Designing a nanobody against a MoaD/ThiS family protein

The target is a MoaD/ThiS family protein, and the binder is a nanobody (VHH).

Target sequence: MPIHVKLFGDLRKKVDETISGTASLRLNVDDPEIERISDFLKKFNIGENEVYHIFVNTRYAGLTKKVKDGDKVSLFPANMSVLYKWYFKREENE
Starting nanobody sequence: QVQLVESGGGLVQVGGSLRLSCVVSGSFSSPILYGWYRQAPGKRREMVADIYSNGRTIYAGSVKGRFTISRDNAKKTSYLQMNNVKPEDTGVYYCRLLYQDDYWGQGTQVTVSS

Predicted structure:
Amino acid sequence: MPIHVKLFGDLRKKVDETISGTASLRLNVDDPEIERISDFLKKFNIGENEVYHIFVNTRYAGLTKKVKDGDKVSLFPANMSVLYKWYFKREENE
Amino acid sequence: QVQLVESGGGLVQVGGSLRLSCVVSGSFSSPILYGWYRQAPGKRREMVADIYSNGRTIYAGSVKGRFTISRDNAKKTSYLQMNNVKPEDTGVYYCRLLYQDDYWGQGTQVTVSS
Repeated sequence: MPIHVKLFGDLRKKVDETISGTASLRLNVDDPEIERISDFLKKFNIGENEVYHIFVNTRYAGLTKKVKDGDKVSLFPANMSVLYKWYFKREENE
Repeated sequence: QVQLVESGGGLVQVGGSLRLSCVVSGSFSSPILYGWYRQAPGKRREMVADIYSNGRTIYAGSVKGRFTISRDNAKKTSYLQMNNVKPEDTGVYYCRLLYQDDYWGQGTQVTVSS
């Protein structure tokens, strides 16, 4: 079972250089060499300084967070504001 | 539905060459990447090479300079050219496609004989 990754803002361009608009890019990645968030970043040539906020299953996480099959990962770039209050309020009520 | 079929595996002598092909069938747009991975008996599956839509390539250190990955988007095909093969290259080689989801082939055996 893969990990479910959402890329926001300019991070999406690391995967699809032609992307436009504001919608996240969703990937379902089943890669045995990806064990932590940092492994995903290396695989897609995303610098650690390009990612400012990391969420795993709606909880804030760091670069060394281990991921497992079924985890939902959201990555936000350094140059993007995150309305975390709106995002987390919604997840808490669900 | 997306299916990946590897071909070109077999027996090859140490120092020899072999070309693997992976033909993808099914409905999809341009893939994000094609990959080749391998698994020796009793070992975990490991990356051999990835090639991205922009042409960027990543190689495992053990194959760099000897193996070349390429892709032909019109034919929906990826290739792994294996040169100067070594006994440690023996294993089952799996092709990989990442479009939105990750897809894996069934594998093709490569055996390097000394």

Every structure and binding outcome below is a computer estimate based on predicted interfaces, and none of it has been measured.

Step 1. The first incumbent, meaning the best design so far, is the starting nanobody. Residues are counted sequentially along each chain. Position 100 of the binder lies in CDR3, the third of its variable loops. What does the mutation Q100Y do, replacing a neutral amide with a large aromatic ring? Result: computed binding stays about level, and the incumbent is kept. Q100 touches the target only through a backbone-to-backbone H-bond with the target's N28. Y100 keeps that bond and lays its ring against the target's L25 and L27. Elsewhere, however, the binder's L33 loses its packing on the target's F44, N54 loses an H-bond to the target's E17, and D101 loses its packing on N28. The new contacts may simply be offset by the lost ones.

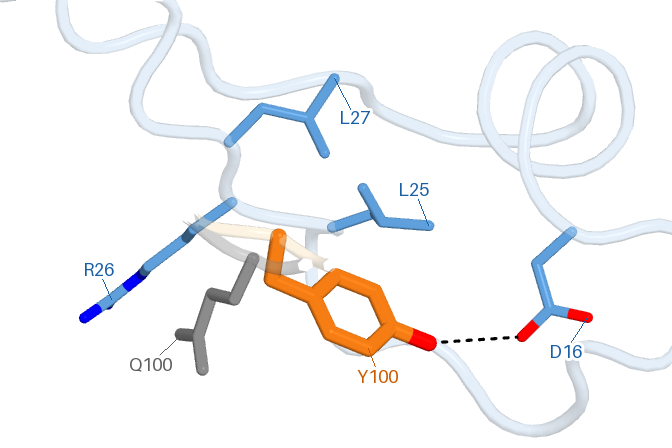
Close-up of Q100Y, with the old side chain in gray, the new one in orange and the target's D16, L25, R26 and L27 in blue. Dashes in these pictures mark polar contacts in a single prediction; the text follows the consensus of the predictions, so the two can differ.

Step 2. Binder position 98 is also in CDR3. What if its leucine becomes a polar asparagine, L98N? Result: the variant underperforms the incumbent in silico by a large margin, so L98 stays. In the incumbent, L98 packs on the target's F44, one greasy side chain against another. For N98 the model does not settle on a pose it trusts, so there are no new contacts to read. A plausible inference is that a polar amide is a poor partner for the aromatic ring of F44.

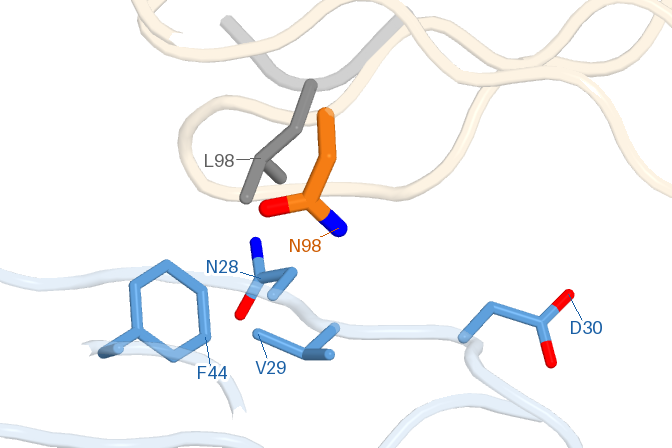
Close-up of L98N laid onto the earlier design's pose, with the target's N28, V29, D30 and F44.

Step 3. Back at position 100, the incumbent still carries glutamine. What does Q100R do, adding length and a positive charge? Result: computed binding goes up, and Q100R is carried forward in the new incumbent. The backbone H-bond with the target's N28 is still there, as it was with glutamine. What is new comes from the side chain: R100 forms a salt bridge with the target's D16 and packs on L25. The likely reason is charge, since a positive side chain suits a spot beside an aspartate.

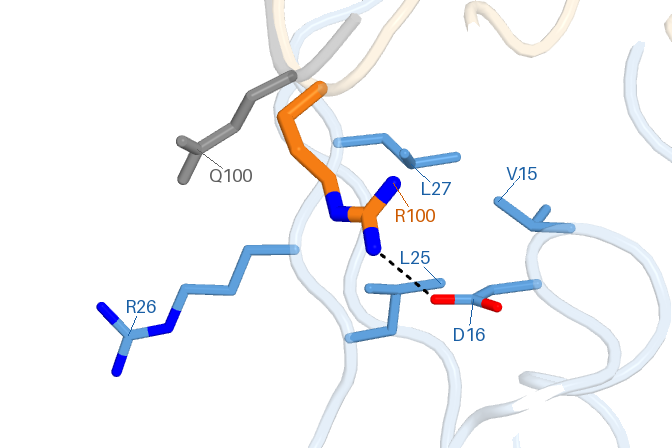
Close-up of Q100R, with the target's V15, D16, L25, R26 and L27.

Step 4. Does position 100 need that charge, or would a purely greasy side chain do? The mutation R100I puts the question to the new incumbent. Result: in silico, the isoleucine variant falls far below the incumbent, and R100 stays. I100 keeps the backbone H-bond with the target's N28 but loses both the salt bridge with D16 and the packing on L25. The backbone bond alone is evidently not enough to hold the prediction up. The inference is that isoleucine, being uncharged, cannot replace what arginine offers to D16.

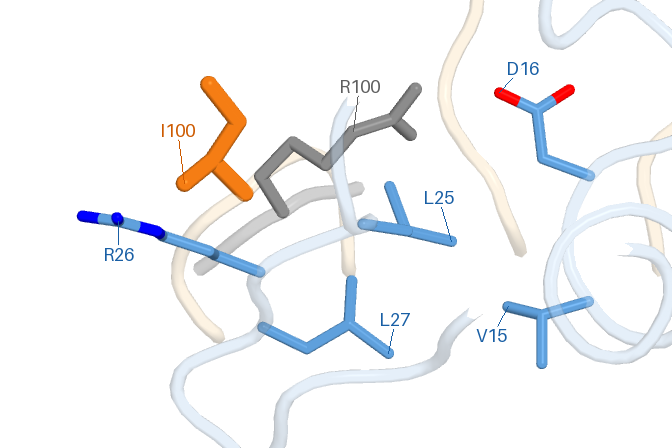
Close-up of R100I, with the target's V15, D16, L25, R26 and L27.

Step 5. What if the charge at position 100 is reversed, with R100D? Result: computed binding goes down steeply, and the incumbent is unchanged. R100 pairs with the target's D16, packs on L25 and shares a backbone H-bond with N28. With D100, the model gives no placement reliable enough to show what replaces those contacts. Charge offers a simple inference: an aspartate here would face the target's own aspartate, where repulsion is expected instead of attraction.

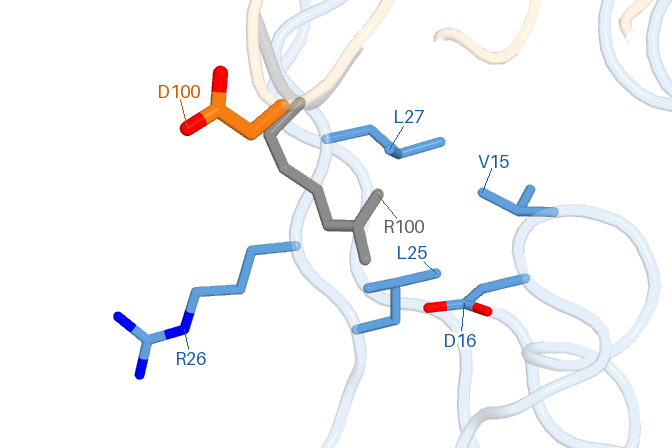
Close-up of R100D laid onto the earlier design's pose, with the target's V15, D16, L25, R26 and L27.

Step 6. Position 56 sits in CDR2, the second variable loop. Is its positive charge the important feature, so that R56K would serve as well? Result: the lysine variant underperforms by a wide margin in silico, and R56 stays. The arginine side chain makes an H-bond to the backbone of the target's K43 and packs on N45. No trustworthy pose emerges for K56, so its contacts are unknown. Since lysine keeps the charge, charge alone does not seem to be what this position supplies. Arginine's larger head group, with more H-bonding capacity, may matter more.

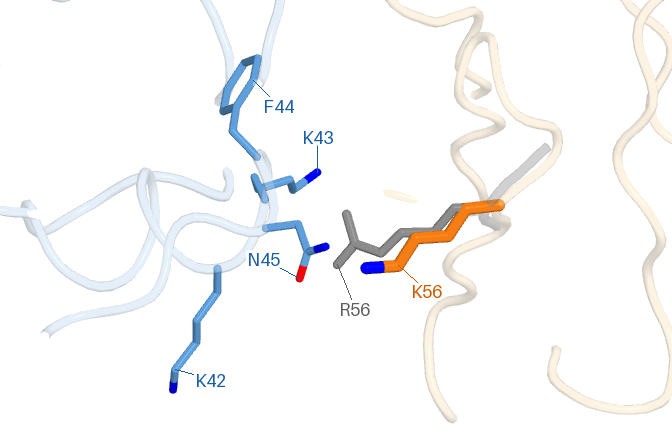
Close-up of R56K laid onto the earlier design's pose, with the target's K42, K43, F44 and N45.

Step 7. Binder position 102, in CDR3, holds an aspartate. Can it be lengthened by one carbon while keeping its charge, as in D102E? Result: computed binding drops a long way, and D102 is retained. D102 is busy in the incumbent: its backbone H-bonds with the backbone of the target's N28, its side chain H-bonds to the backbone of D30, and it also packs on D30. The model is unsure where the E102 variant sits. Because the charge is the same, the extra length is the likeliest culprit.

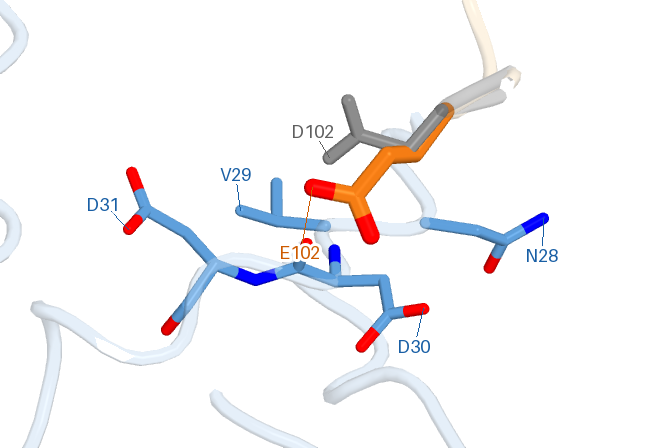
Close-up of D102E laid onto the earlier design's pose, with the target's N28, V29, D30 and D31.

Step 8. What happens at position 96, near the start of CDR3, when R96G removes the side chain altogether? Result: the glycine variant ranks far below the incumbent in silico, so R96 stays. The arginine forms a salt bridge with the target's D31 and packs on it, although it also lies near the like-charged K43. The model has no confident placement for the G96 variant. Glycine has no side chain with which to pair or pack, so losing the partner of D31 is a reasonable explanation.

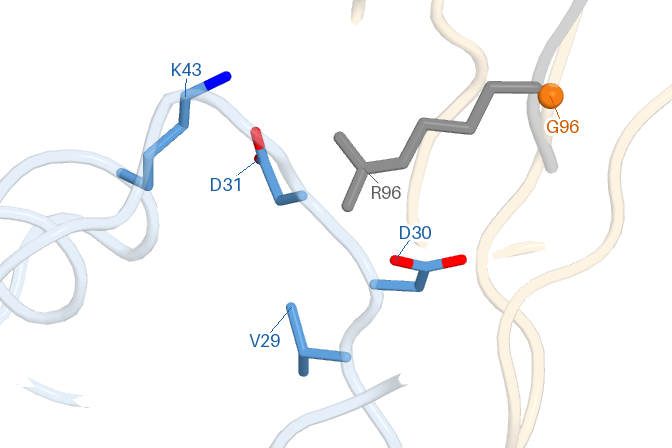
Close-up of R96G laid onto the earlier design's pose, with the target's V29, D30, D31 and K43.

Step 9. Next to position 100 is D101, also in CDR3. What does D101T do, swapping a charged acid for a neutral side chain with a hydroxyl and a methyl? Result: computed binding goes up by a large margin, and D101T joins Q100R in the new incumbent. Both residues H-bond to the target's N28, but T101 also packs on it. In exchange, the binder's W104 loses an H-bond to the backbone of the target's D30. The added packing may help, yet one extra contact hardly accounts for so large a gain, and the rest is unexplained.

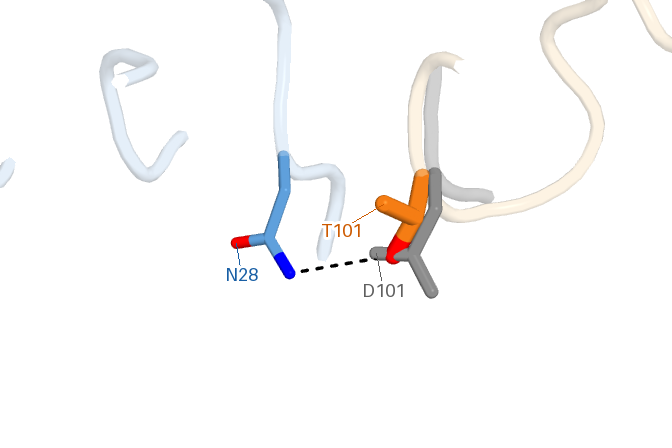
Close-up of D101T, with the target's N28.

Step 10. Position 32 is in CDR1, the first variable loop. How does the design respond to I32P, which replaces a flexible greasy side chain with a rigid ring? Result: the proline variant underperforms heavily in silico, and I32 remains. In the incumbent, I32 packs on the target's V15 and F44, both hydrophobic. The variant yields no pose the model is sure of. Proline is also nonpolar, so the inference points to its smaller, stiffer shape, which may disturb the loop.

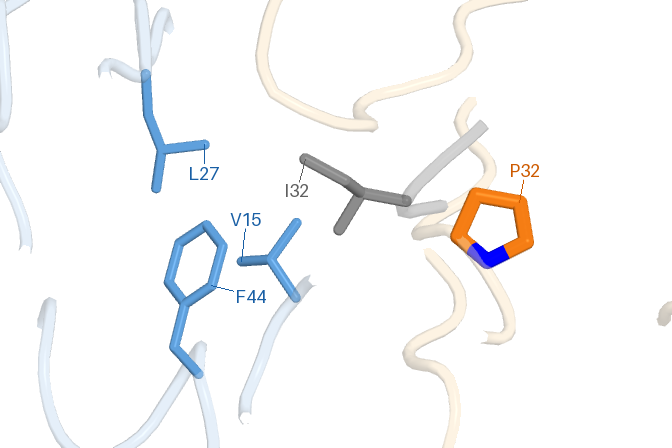
Close-up of I32P, with the target's V15, L27 and F44.

Step 11. Return to position 102. Could an aromatic ring that can still H-bond take over from the acid, as in D102H? Result: computed binding goes down sharply, and the aspartate is kept. D102 offers a backbone H-bond to the target's N28, a side-chain H-bond to the backbone of D30, and packing on D30. The pose for H102 is too uncertain to say which of these survive. Histidine is bulkier and lacks the acid's negative charge, and either difference could be to blame.

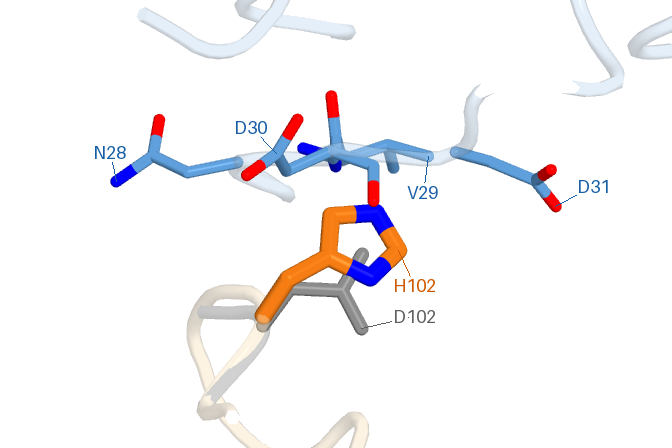
Close-up of D102H laid onto the earlier design's pose, with the target's N28, V29, D30 and D31.

Step 12. What about a still larger ring at the same place, with D102Y? Result: again the variant ranks far below the incumbent in silico, and D102 stays. The same three contacts, to the target's N28 and D30, are at stake, and again the model cannot place the variant with confidence. Size is the simplest inference: tyrosine is much larger than aspartate and may not fit where the small acid sits close to the target's D30.

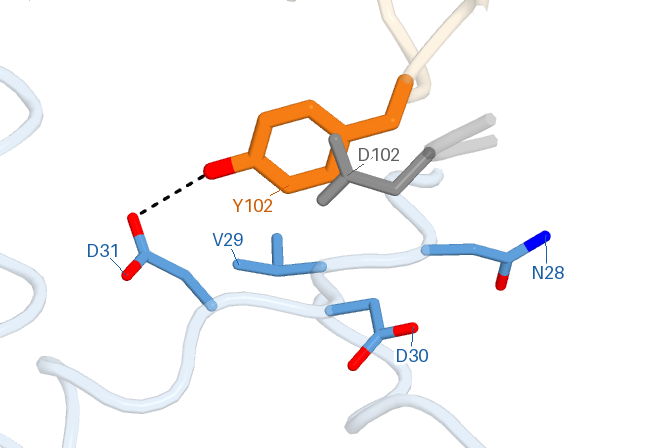
Close-up of D102Y, with the target's N28, V29, D30 and D31.

Step 13. In CDR2, what does R56H do, exchanging a long arginine for a shorter ring? Result: the histidine variant is far weaker by computation, and the incumbent holds. R56 H-bonds to the backbone of the target's K42 and K43 and packs on N45, whereas H56 has no lasting contact with the target. The binder's D102 gains packing on the target's V29, but Y52 loses its packing on F44. Histidine's shorter reach is a likely reason that the contacts at position 56 vanish.

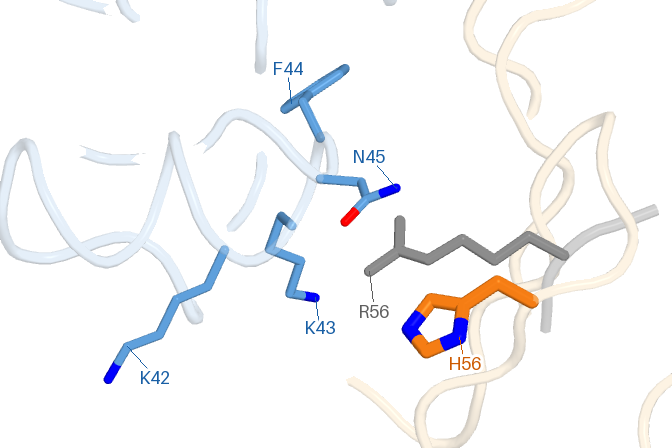
Close-up of R56H, with the target's K42, K43, F44 and N45.

Step 14. Suppose position 102 is made small and neutral but still able to H-bond, with D102S. Is that enough? Result: computed binding falls far below the incumbent's, and D102 stays. S102 keeps the side-chain H-bond to the backbone of the target's D30, but loses the backbone H-bond with N28 and the packing on D30. Elsewhere, L33 gains packing on the target's K43 and R100 on L27. Y52 loses its packing on F44, R56 loses its H-bond to the backbone of K43, and D50 no longer sits near the like-charged D31. One preserved H-bond apparently cannot make up for the rest.

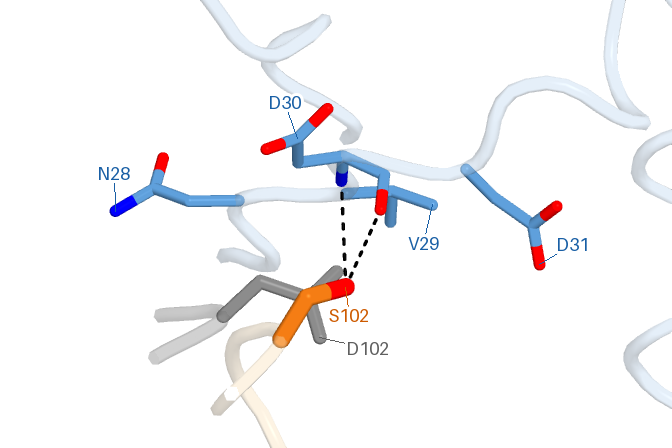
Close-up of D102S, with the target's N28, V29, D30 and D31.

Step 15. Position 58 is at the far end of CDR2. Would a larger hydrophobic side chain serve there, as in I58F? Result: the phenylalanine variant does far worse in silico, so I58 remains. I58 packs on the target's K43. The F58 variant has no dependable pose, so the fate of that contact is unknown. Both residues are hydrophobic, which makes the extra bulk of the ring the likelier problem.

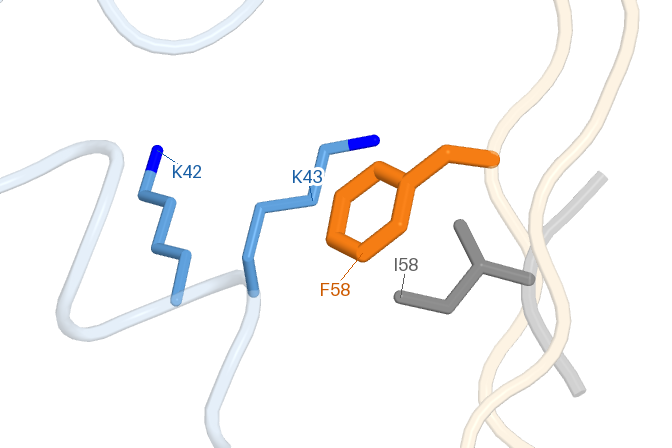
Close-up of I58F, with the target's K42 and K43.

Step 16. Position 52, in CDR2 as well, holds a tyrosine. What does Y52F do, removing only the hydroxyl? Result: computed binding goes up, and Y52F is carried forward alongside Q100R and D101T. Y52 makes an H-bond to the backbone of the target's K43 and packs on K43 and F44. F52 gives up the H-bond but keeps the packing on both, while the binder's L33 gains packing on F44. The inference is that the aromatic ring matters more here than the hydroxyl.

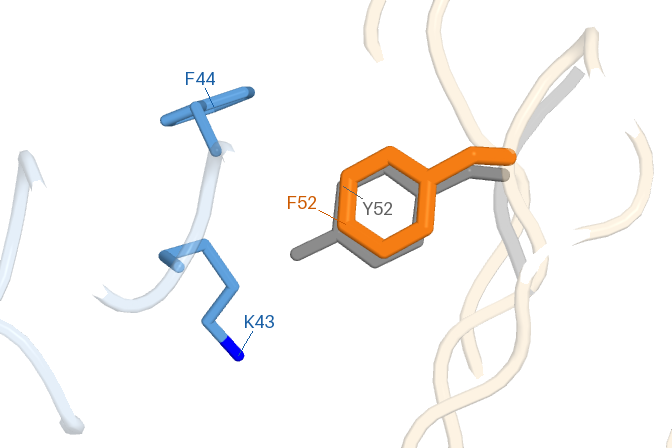
Close-up of Y52F, with the target's K43 and F44.

Step 17. What if position 56 becomes a small greasy residue, with R56V? Result: the valine variant underperforms in silico, plainly but not drastically, and R56 is retained. The arginine's H-bond to the backbone of the target's K43 and its packing on N45 both disappear, and V56 makes no stable contact in their place. The binder's L33 also loses its packing on F44. Valine is short and cannot H-bond through its side chain, which fits the loss.

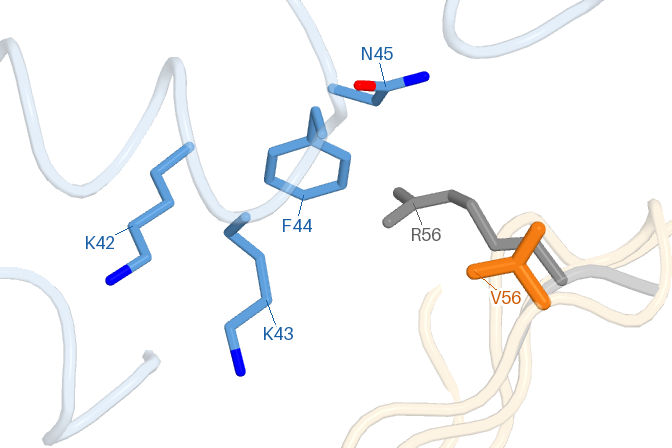
Close-up of R56V, with the target's K42, K43, F44 and N45.

Step 18. In CDR1, what does L33D do, replacing a hydrophobic side chain with a charged one? Result: computed binding goes down by a wide margin, and L33 stays. The leucine packs on the target's F44. With D33 the model cannot commit to a pose, so no replacement contact can be described. A charged acid is expected to be a poor match for the greasy ring of F44.

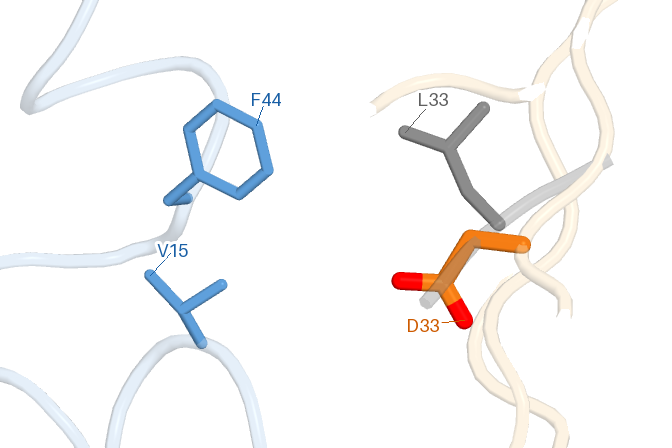
Close-up of L33D laid onto the earlier design's pose, with the target's V15 and F44.

Step 19. Finally, position 98 again: can a longer polar side chain, L98Q, stand in for leucine? Result: the glutamine variant ranks far below the incumbent in silico, and L98 is kept. As before, L98 packs on the target's F44, and the polar variant has no pose the model trusts. Glutamine is closer to leucine in size than to most charged residues, so its polarity is the more likely fault.

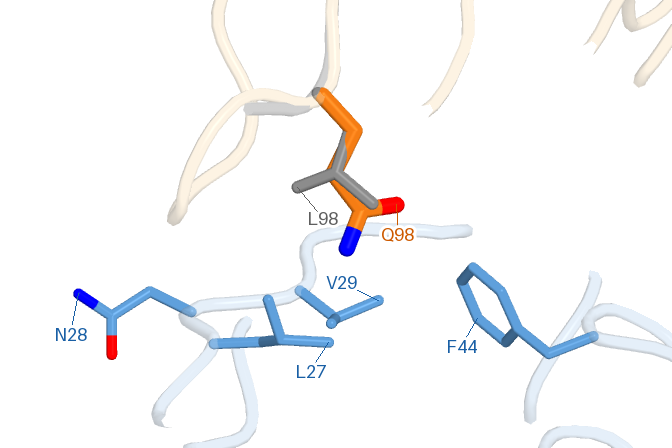
Close-up of L98Q laid onto the earlier design's pose, with the target's L27, N28, V29 and F44.

The best design overall is the last incumbent, the starting nanobody with Y52F, Q100R and D101T. Its computed binding is far above the starting design's, and its predicted interface is a confident one.

Final nanobody sequence: QVQLVESGGGLVQVGGSLRLSCVVSGSFSSPILYGWYRQAPGKRREMVADIFSNGRTIYAGSVKGRFTISRDNAKKTSYLQMNNVKPEDTGVYYCRLLYRTDYWGQGTQVTVSS

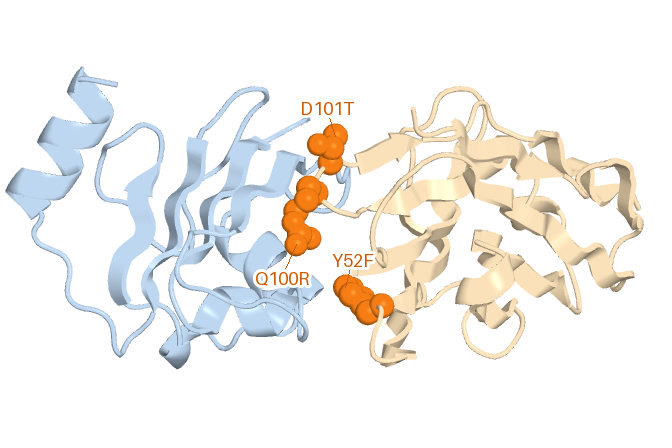
The whole final complex, with the target in pale blue, the binder in pale orange, and the side chains that differ from the start (F52, R100 and T101) as orange spheres.

What this target wants from a binder

The predictions favor a greasy patch facing the target's F44. Leucines at binder positions 33 and 98 and an aromatic ring at 52 supply it, with I32 packing nearby on V15. Polar or charged replacements at 33 and 98 fare badly, and so does proline at 32. At 52, phenylalanine is favored over tyrosine.

Around this patch, charge should be matched to the target. Arginine is favored at 100, where it meets D16 and L25. Tyrosine there only equals glutamine, while isoleucine and aspartate fall far short of arginine. Arginine at 96 pairs with D31, though glycine is the only alternative tried.

Two positions look exacting. At 56, lysine, histidine and valine all lose to arginine, which reaches the backbone of K43, so neither charge nor greasiness alone is enough. At 102, glutamate, histidine, tyrosine and serine all lose to aspartate, which suggests that its size and its acid group both count.

Threonine is strongly favored over aspartate at 101, for reasons the contacts only partly show. At 58, isoleucine is favored over the bulkier phenylalanine. Y37, R44, M47, D50 and W104 also touch the target in the final model, but no mutation tests them, so their importance remains open.